# A Helical Minibinder Against a Kwoniella NAD(P)-Binding Domain

The binder covers a largely acidic surface on an NAD(P)-binding domain-containing protein from Kwoniella. Helices supply glutamate and aspartate side chains and a phenylalanine, while neighboring loops add a lysine and several small residues.

Target sequence: MSSPLLRIILCGKTAAVGKEVIAGLKPEYEVVRFITSFEDARRDIPLLLSGNTKDLSKEEGTGSHDYTKIPDGVMLGQGYDKDDVADLEAVCKQQKVKKVPFFLGDRSKPAPPYGPLYGPHIMKRAKEALEKWRNDPEREKLENPVWY

Starting binder, 74 residues: GPEEYARELEELKEELRSLGVSEEEYSGDFKDALEGVKNYRKLPEARRKRFRKRIKRIFKRARELAARARARSQ

Computed backbone of the complex, before any changes:
Amino acid sequence: MSSPLLRIILCGKTAAVGKEVIAGLKPEYEVVRFITSFEDARRDIPLLLSGNTKDLSKEEGTGSHDYTKIPDGVMLGQGYDKDDVADLEAVCKQQKVKKVPFFLGDRSKPAPPYGPLYGPHIMKRAKEALEKWRNDPEREKLENPVWY
Amino acid sequence: GPEEYARELEELKEELRSLGVSEEEYSGDFKDALEGVKNYRKLPEARRKRFRKRIKRIFKRARELAARARARSQ
Repeated sequence: MSSPLLRIILCGKTAAVGKEVIAGLKPEYEVVRFITSFEDARRDIPLLLSGNTKDLSKEEGTGSHDYTKIPDGVMLGQGYDKDDVADLEAVCKQQKVKKVPFFLGDRSKPAPPYGPLYGPHIMKRAKEALEKWRNDPEREKLENPVWY
Repeated sequence: GPEEYARELEELKEELRSLGVSEEEYSGDFKDALEGVKNYRKLPEARRKRFRKRIKRIFKRARELAARARARSQ
């Protein structure tokens, strides 16, 4: 057996792209919930990280919805920036939930335009960043965001 | 200001609906935009600045979505 399964909260804006990302992250990375609004992310991420899943916003995504274990991290795609990550991290600290990495796409890196090549490109970067983070013995000292 | 944002949001929503775009493709963005418009005048200037940045991104994504839908119908 290879590495243990990582459980990820995915924040995105486009259902079609999110669905592609969720499928491509399998089987090593399970997206438990796909969140499409910043307001839902502020409410639901702390709930997910504390295991209080009864009060989650109405589910509209394609995630596994397997809430039997606390998620390992948050991955944010298009439509989010580092100020959003700082805000979300602050909400989590105020609620004293588990500290997790927040992965944010690095807009300074070249990427293909939106289209059939974009999803696979972002997928590769996401997997590389997740694996790098998983294997980093100093990962508990890393500051958010973790760039991909 | 916020009245102009609300008007533009409604126009974009109607265009996306008329082009057959599934509401799931933009509802999260529109939820964020409507909440920010509702609260705009209550926010301190730093928060208003962040909202202006966010809503410009929302409009950009919505217009791109509409453009792709128009291209498919031609």

The binder's second helix faces target Lys13 and the stretch from Ser37 to Asp40, while its third reaches target Phe38, Asp81 and Asp84. All structures and rankings here are computed predictions, untested by experiment. Each variant is built on and compared with the incumbent, the best design so far.

## Glutamate in place of Asp32

Binder Asp32 forms a salt bridge with target Lys13, rests against Ser37 and Phe38, and hydrogen-bonds to the backbone of Phe38 and Glu39. With glutamate here, the variant ranks far worse, and no reliable binding arrangement emerges. The charge is preserved, so the extra methylene probably carries the carboxylate past its backbone partners.

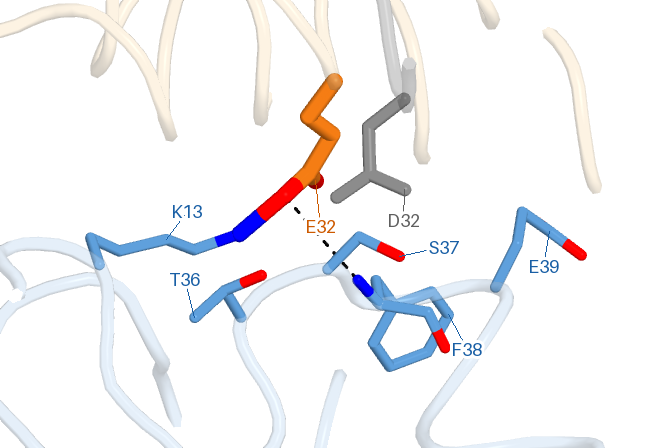
Glutamate in place of Asp32 near target Lys13, Ser37, Phe38 and Glu39, with the old side chain gray, the new one orange and target residues blue. These views use one predicted model apiece and draw its polar contacts as dashes; only those that persist from model to model count as bonds in the text.

## Lysine in place of Arg61

Binder Arg61 lies against target Gly79, close to the like charge of Lys13. The lysine variant ranks worse and cannot be placed with confidence. Arginine's flat guanidinium group may suit the exposed backbone around a glycine better than lysine's compact tip does.

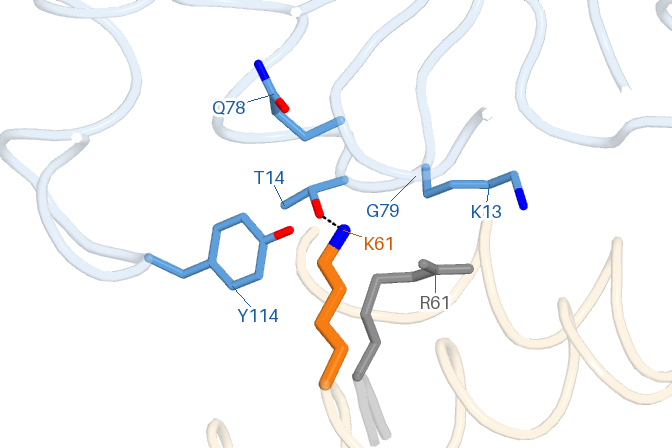
Lysine in place of Arg61, near target Lys13 and Gly79.

## Asparagine in place of Arg50

Arg50, on the binder's third helix, only grazes target Asp83. Changing it to asparagine leaves the ranking about level, and the mutation is not kept. Asn50 meets Asp83 and hydrogen-bonds to target Asp87; elsewhere, binder Lys31 touches target Ser37 and binder Arg47 pairs with target Glu39. These added contacts bring no evident advantage.

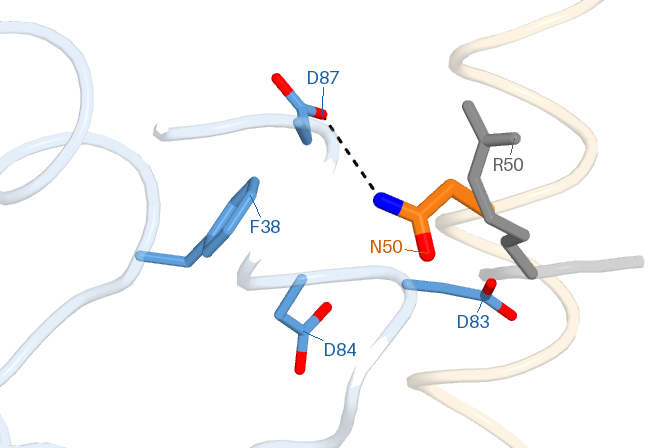
Asparagine in place of Arg50, near target Asp83 and Asp87.

## Lysine in place of Arg54, glutamate in place of Arg61

Binder Arg54 lies on target Phe38 and forms a salt bridge with Asp84, while binder Arg61 sits by target Gly79 and Lys13. Together the mutations rank worse, leaving the complex uncertain. Glutamate might be expected to suit Lys13, but any such benefit fails to show. Either lost arginine could be responsible.

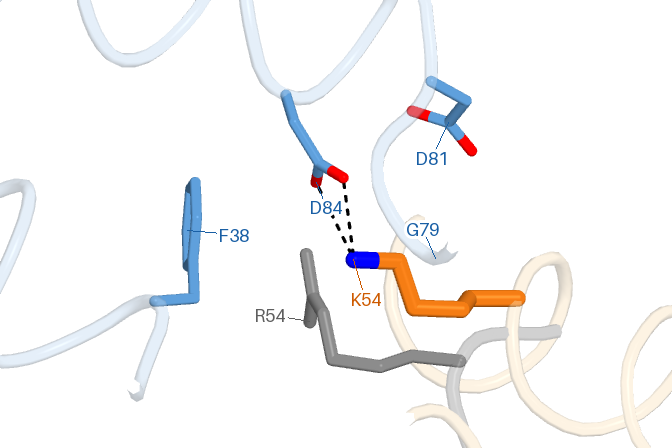
Lysine in place of Arg54, near target Phe38 and Asp84.

## Glutamate in place of Lys31

Binder Lys31 makes a salt bridge with target Asp40. Reversing its charge gives a variant that ranks far worse and has no dependable placement. The likely cause is the loss of that ion pair, perhaps compounded by repulsion between carboxylates.

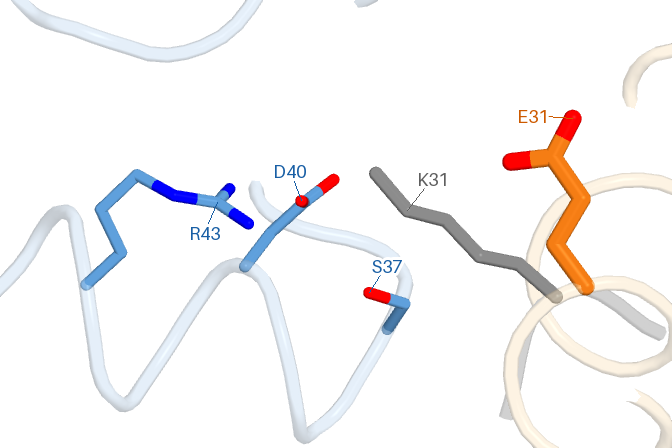
Glutamate in place of Lys31, near target Ser37 and Asp40.

## Tryptophan in place of Leu43

Leu43 sits in a binder loop and has no consistent contact with the target. The tryptophan variant ranks far better and becomes the incumbent. Trp43 only brushes target Glu39, while binder Lys31 now rests against target Asp40 and binder Arg47 pairs with Glu39. These modest changes do not explain so large a gain. The big ring may steady the loop between the two contacting helices.

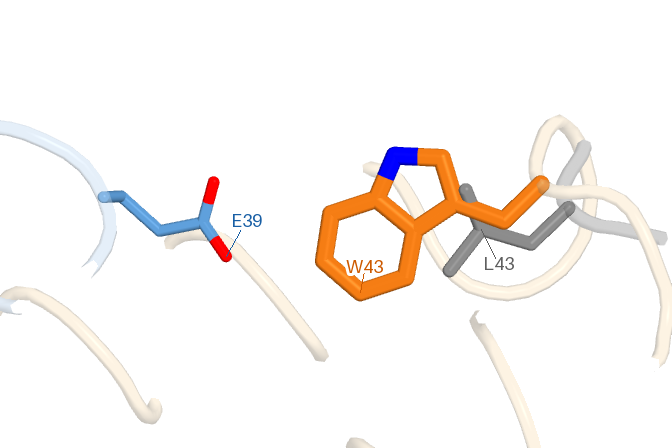
Tryptophan in place of Leu43, near target Glu39.

## Valine in place of Glu35, asparagine in place of Arg50

In the new incumbent, binder Glu35 lies against target Glu39, and binder Arg50 forms a salt bridge with target Asp87. This pair of mutations ranks better, and both are carried forward with Trp43.

Val35 keeps the contact with Glu39. Asn50 lightly touches target Phe38, Asp83, Asp84 and Asp87, and binder Arg47 settles against target Arg42. Removing a negative charge beside Glu39 plausibly helps, but valine is never tested alone, and asparagine's earlier neutral result came in a different background.

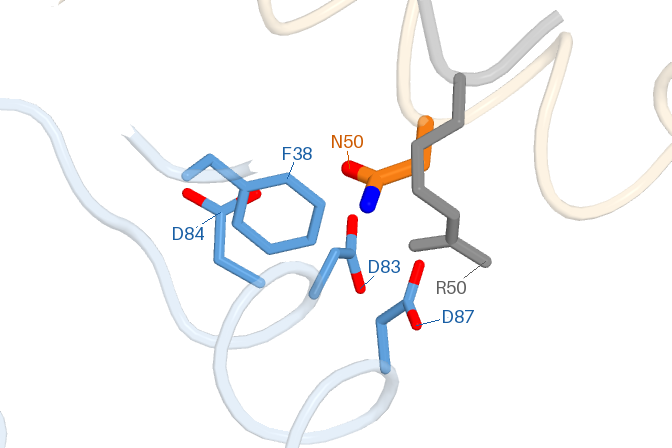
Asparagine in place of Arg50, near target Phe38, Asp83, Asp84 and Asp87.

## Arginine in place of Gly28, histidine in place of Asp32

Binder Gly28 skims target Thr36 and Ser37. Binder Asp32 retains its original contacts and now also hydrogen-bonds to Ser37. The double variant ranks far worse, with no convincing complex. Histidine lacks the carboxylate that pairs with target Lys13, and arginine brings bulk and positive charge nearby; either could be damaging.

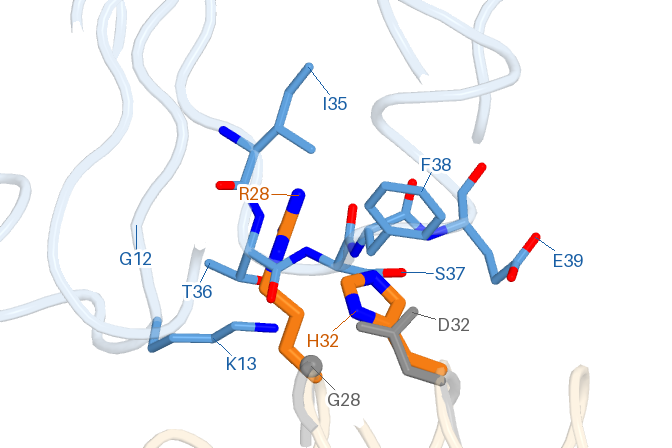
Arginine in place of Gly28 and histidine in place of Asp32, near target Lys13, Thr36, Ser37 and Phe38.

## Alanine in place of Arg68 and of Ser73

Binder Arg68 touched target Tyr114 in the starting design, but neither it nor binder Ser73 holds a lasting contact in the incumbent. With alanine at both, the ranking is essentially unchanged and the incumbent stays. The alanines also remain clear of the target, suggesting that this end of the helix contributes little to recognition.

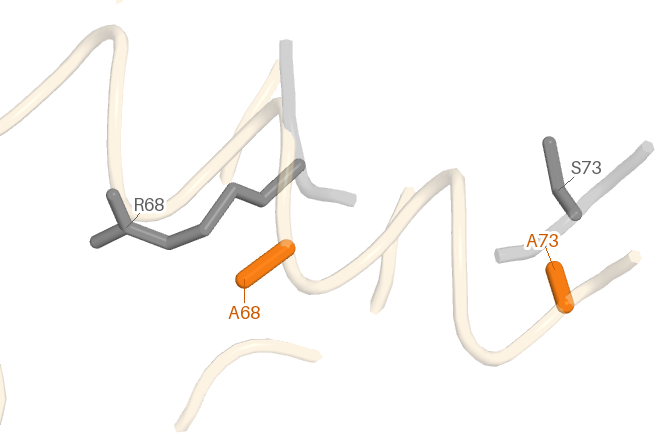
Alanine in place of Arg68 and of Ser73, with no target residue close enough to draw.

## Alanine in place of Ser73

Here the only mutation is at Ser73, the binder's penultimate residue, which lies off the interface. The variant ranks about the same and is not adopted. Ala73 finds no partner, and a new contact between binder Arg61 and target Lys13 appears to matter little.

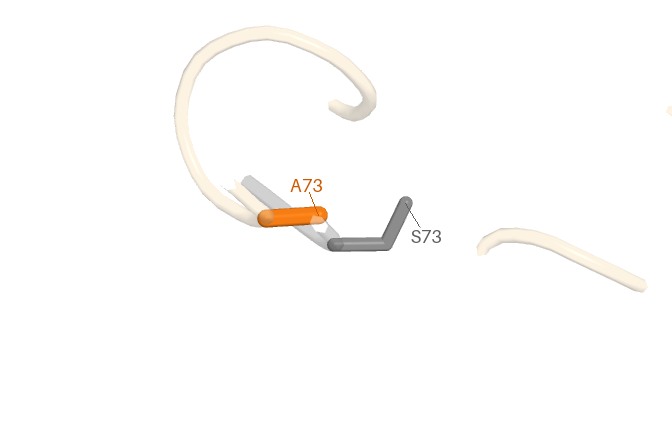
Alanine in place of Ser73, with no target residue near enough to show.

## Asparagine in place of Gly28, threonine in place of Val35

Binder Gly28 makes glancing contact with target Thr36 and Ser37, and binder Val35 leans on target Glu39. The variant ranks worse than the incumbent.

Asn28 meets Thr36 and hydrogen-bonds to the backbone of target Lys13, while Thr35 keeps the Glu39 contact. Binder Glu24 gains hydrogen bonds to the backbone of target Ala15 and Ala16, but binder Asp32 loses its bond to Ser37. One reading is that the helix shifts, buying peripheral contacts at the expense of a central one. The two mutations cannot be judged separately.

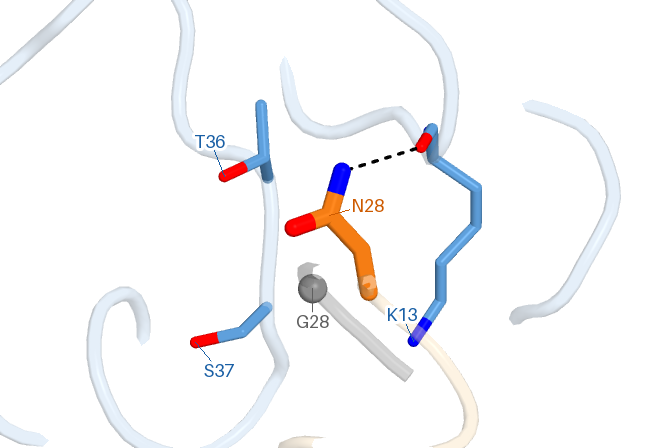
Asparagine in place of Gly28, near target Lys13, Thr36 and Ser37.

## Aspartate in place of Gly28, serine in place of Asp32

These mutations move a carboxylate one helical turn, from binder position 32, which engages target Lys13 and Ser37 through Glu39, to position 28, beside target Thr36 and Ser37. The result ranks far worse, and its position on the target is unresolved. A nearby negative charge apparently cannot stand in for Asp32, although Asp28 may do harm of its own.

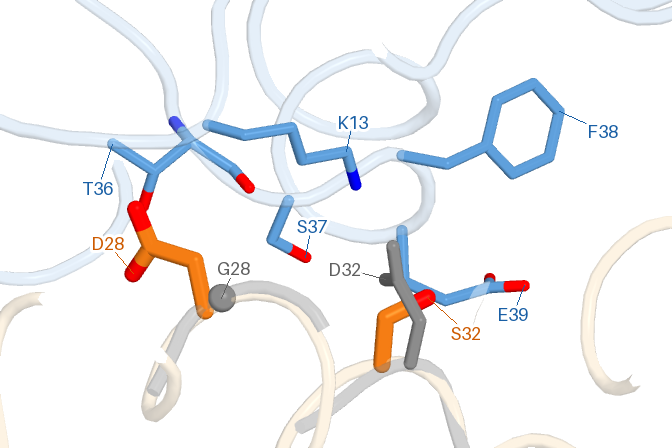
Aspartate in place of Gly28 and serine in place of Asp32, near target Lys13, Thr36, Ser37 and Phe38.

## Glutamate in place of Asp32, alanine in place of Arg57

Binder Arg57 rests on target Asp81 and forms salt bridges with both Asp81 and Asp84, while binder Asp32 ties target Lys13 to the segment around Phe38. Mutating both ranks far worse and yields no trustworthy complex. Glutamate at 32 was very costly by itself in the starting design, so this variant says little about Arg57.

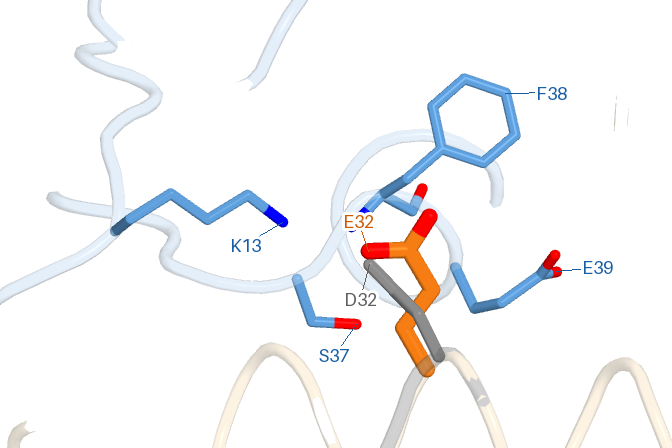
Glutamate in place of Asp32, near target Lys13, Ser37, Phe38 and Glu39.

## Leucine in place of Lys31

Binder Lys31 both lies against target Asp40 and pairs with its charge. Leucine, which offers hydrocarbon alone, ranks far worse, with no well-defined docking. Since the neutral and the acidic replacement both fare badly, the positive charge probably matters in its own right.

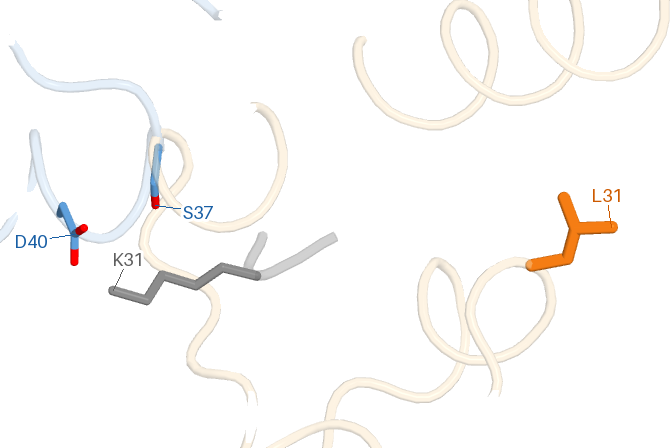
Leucine in place of Lys31, near target Ser37 and Asp40.

## Tyrosine in place of Glu25, tryptophan in place of Arg47

Binder Glu25 just reaches target Lys13 and Thr14. Binder Arg47 forms a salt bridge with target Glu39 and rests against Arg42 despite their like charges. With both aromatic residues, the design ranks worse.

Tyr25 lies on Thr14 and Trp47 on Arg42, but the Glu39 salt bridge is gone. Binder Asp32 also loses its hydrogen bond to target Ser37, and binder Arg54 comes close to the positive Arg42. The ring contacts seemingly fail to repay these costs, though neither mutation is isolated.

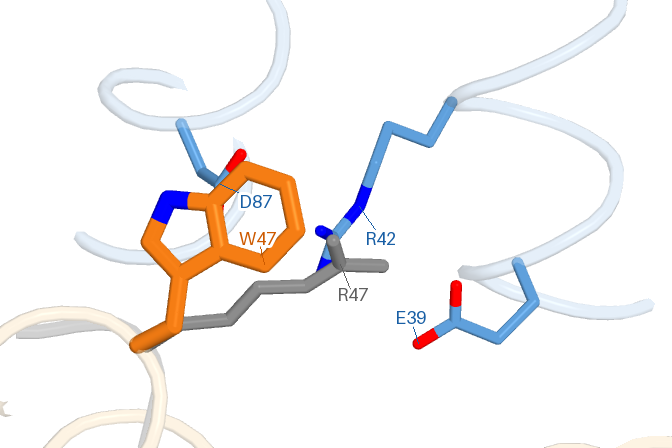
Tryptophan in place of Arg47, near target Glu39 and Arg42.

## Alanine in place of Asp32

Binder Asp32 pairs with target Lys13 and hydrogen-bonds to Ser37 and to the backbone of Phe38 and Glu39. Trimmed to alanine, it gives a variant that ranks far worse and finds no credible fit. Alanine suits a helix and is unlikely to clash, which points to the missing carboxylate. Read alongside glutamate, it suggests that both charge and length matter.

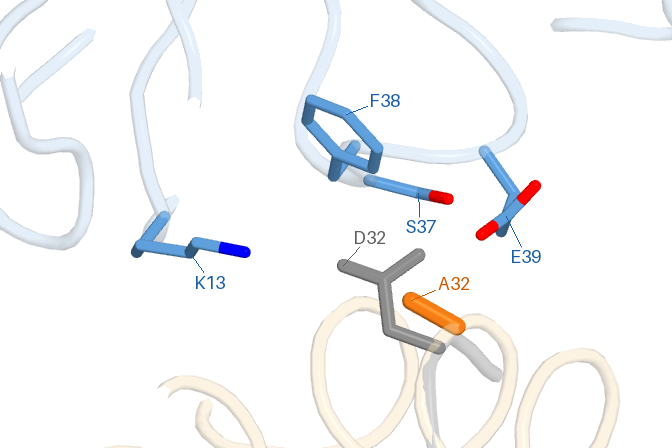
Alanine in place of Asp32, near target Lys13, Ser37, Phe38 and Glu39.

## Histidine in place of Asn50, valine in place of Arg54

Binder Asn50 lightly touches target Phe38, Asp83, Asp84 and Asp87, while binder Arg54 covers Phe38 and pairs with Asp84. The combination ranks far worse, and the binding geometry is left in doubt. Valine lacks arginine's reach and charge, a plausible cause, but histidine may contribute too.

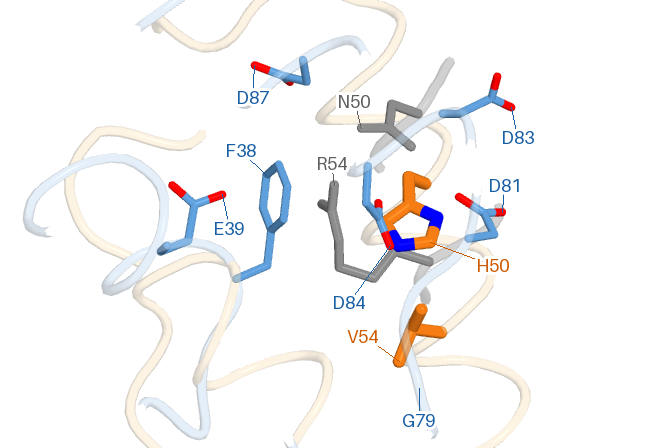
Histidine in place of Asn50 and valine in place of Arg54, near target Phe38, Asp83, Asp84 and Asp87.

## What the target asks of a binder

The best design carries Val35, Trp43 and Asn50. It ranks far better than the start, and its interface is predicted with confidence.

Final sequence: GPEEYARELEELKEELRSLGVSEEEYSGDFKDALVGVKNYRKWPEARRKNFRKRIKRIFKRARELAARARARSQ

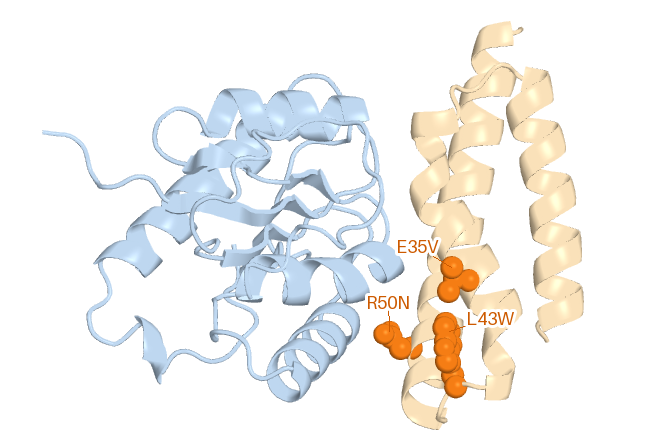
The final complex, with the target pale blue, the binder pale orange and side chains that differ from the start as orange spheres.

The predictions most clearly favor two charged residues on the binder's second helix: aspartate at 32, fitted to target Lys13, Ser37 and the backbone of Phe38 and Glu39, and lysine at 31, opposite target Asp40. Binder Asp29 adds another salt bridge to Lys13, though it is never varied.

On the third helix they favor long, basic side chains. Binder Arg47 pairs with target Glu39, Lys53 with Asp83, Arg54 with Asp84 while covering Phe38, and Arg57 with Asp81 and Asp84. None of these is tested singly. At binder position 61, arginine is preferred to lysine despite the nearby target Lys13.

Tryptophan at binder position 43 gives the largest predicted gain with little direct contact. Valine at 35 and asparagine at 50 are favored as a pair, while positions 68 and 73 tolerate alanine. The predictions argue against lengthening or neutralizing Asp32, removing the positive charge at 31, or adding peripheral contacts while the hydrogen bonds around Asp32 give way.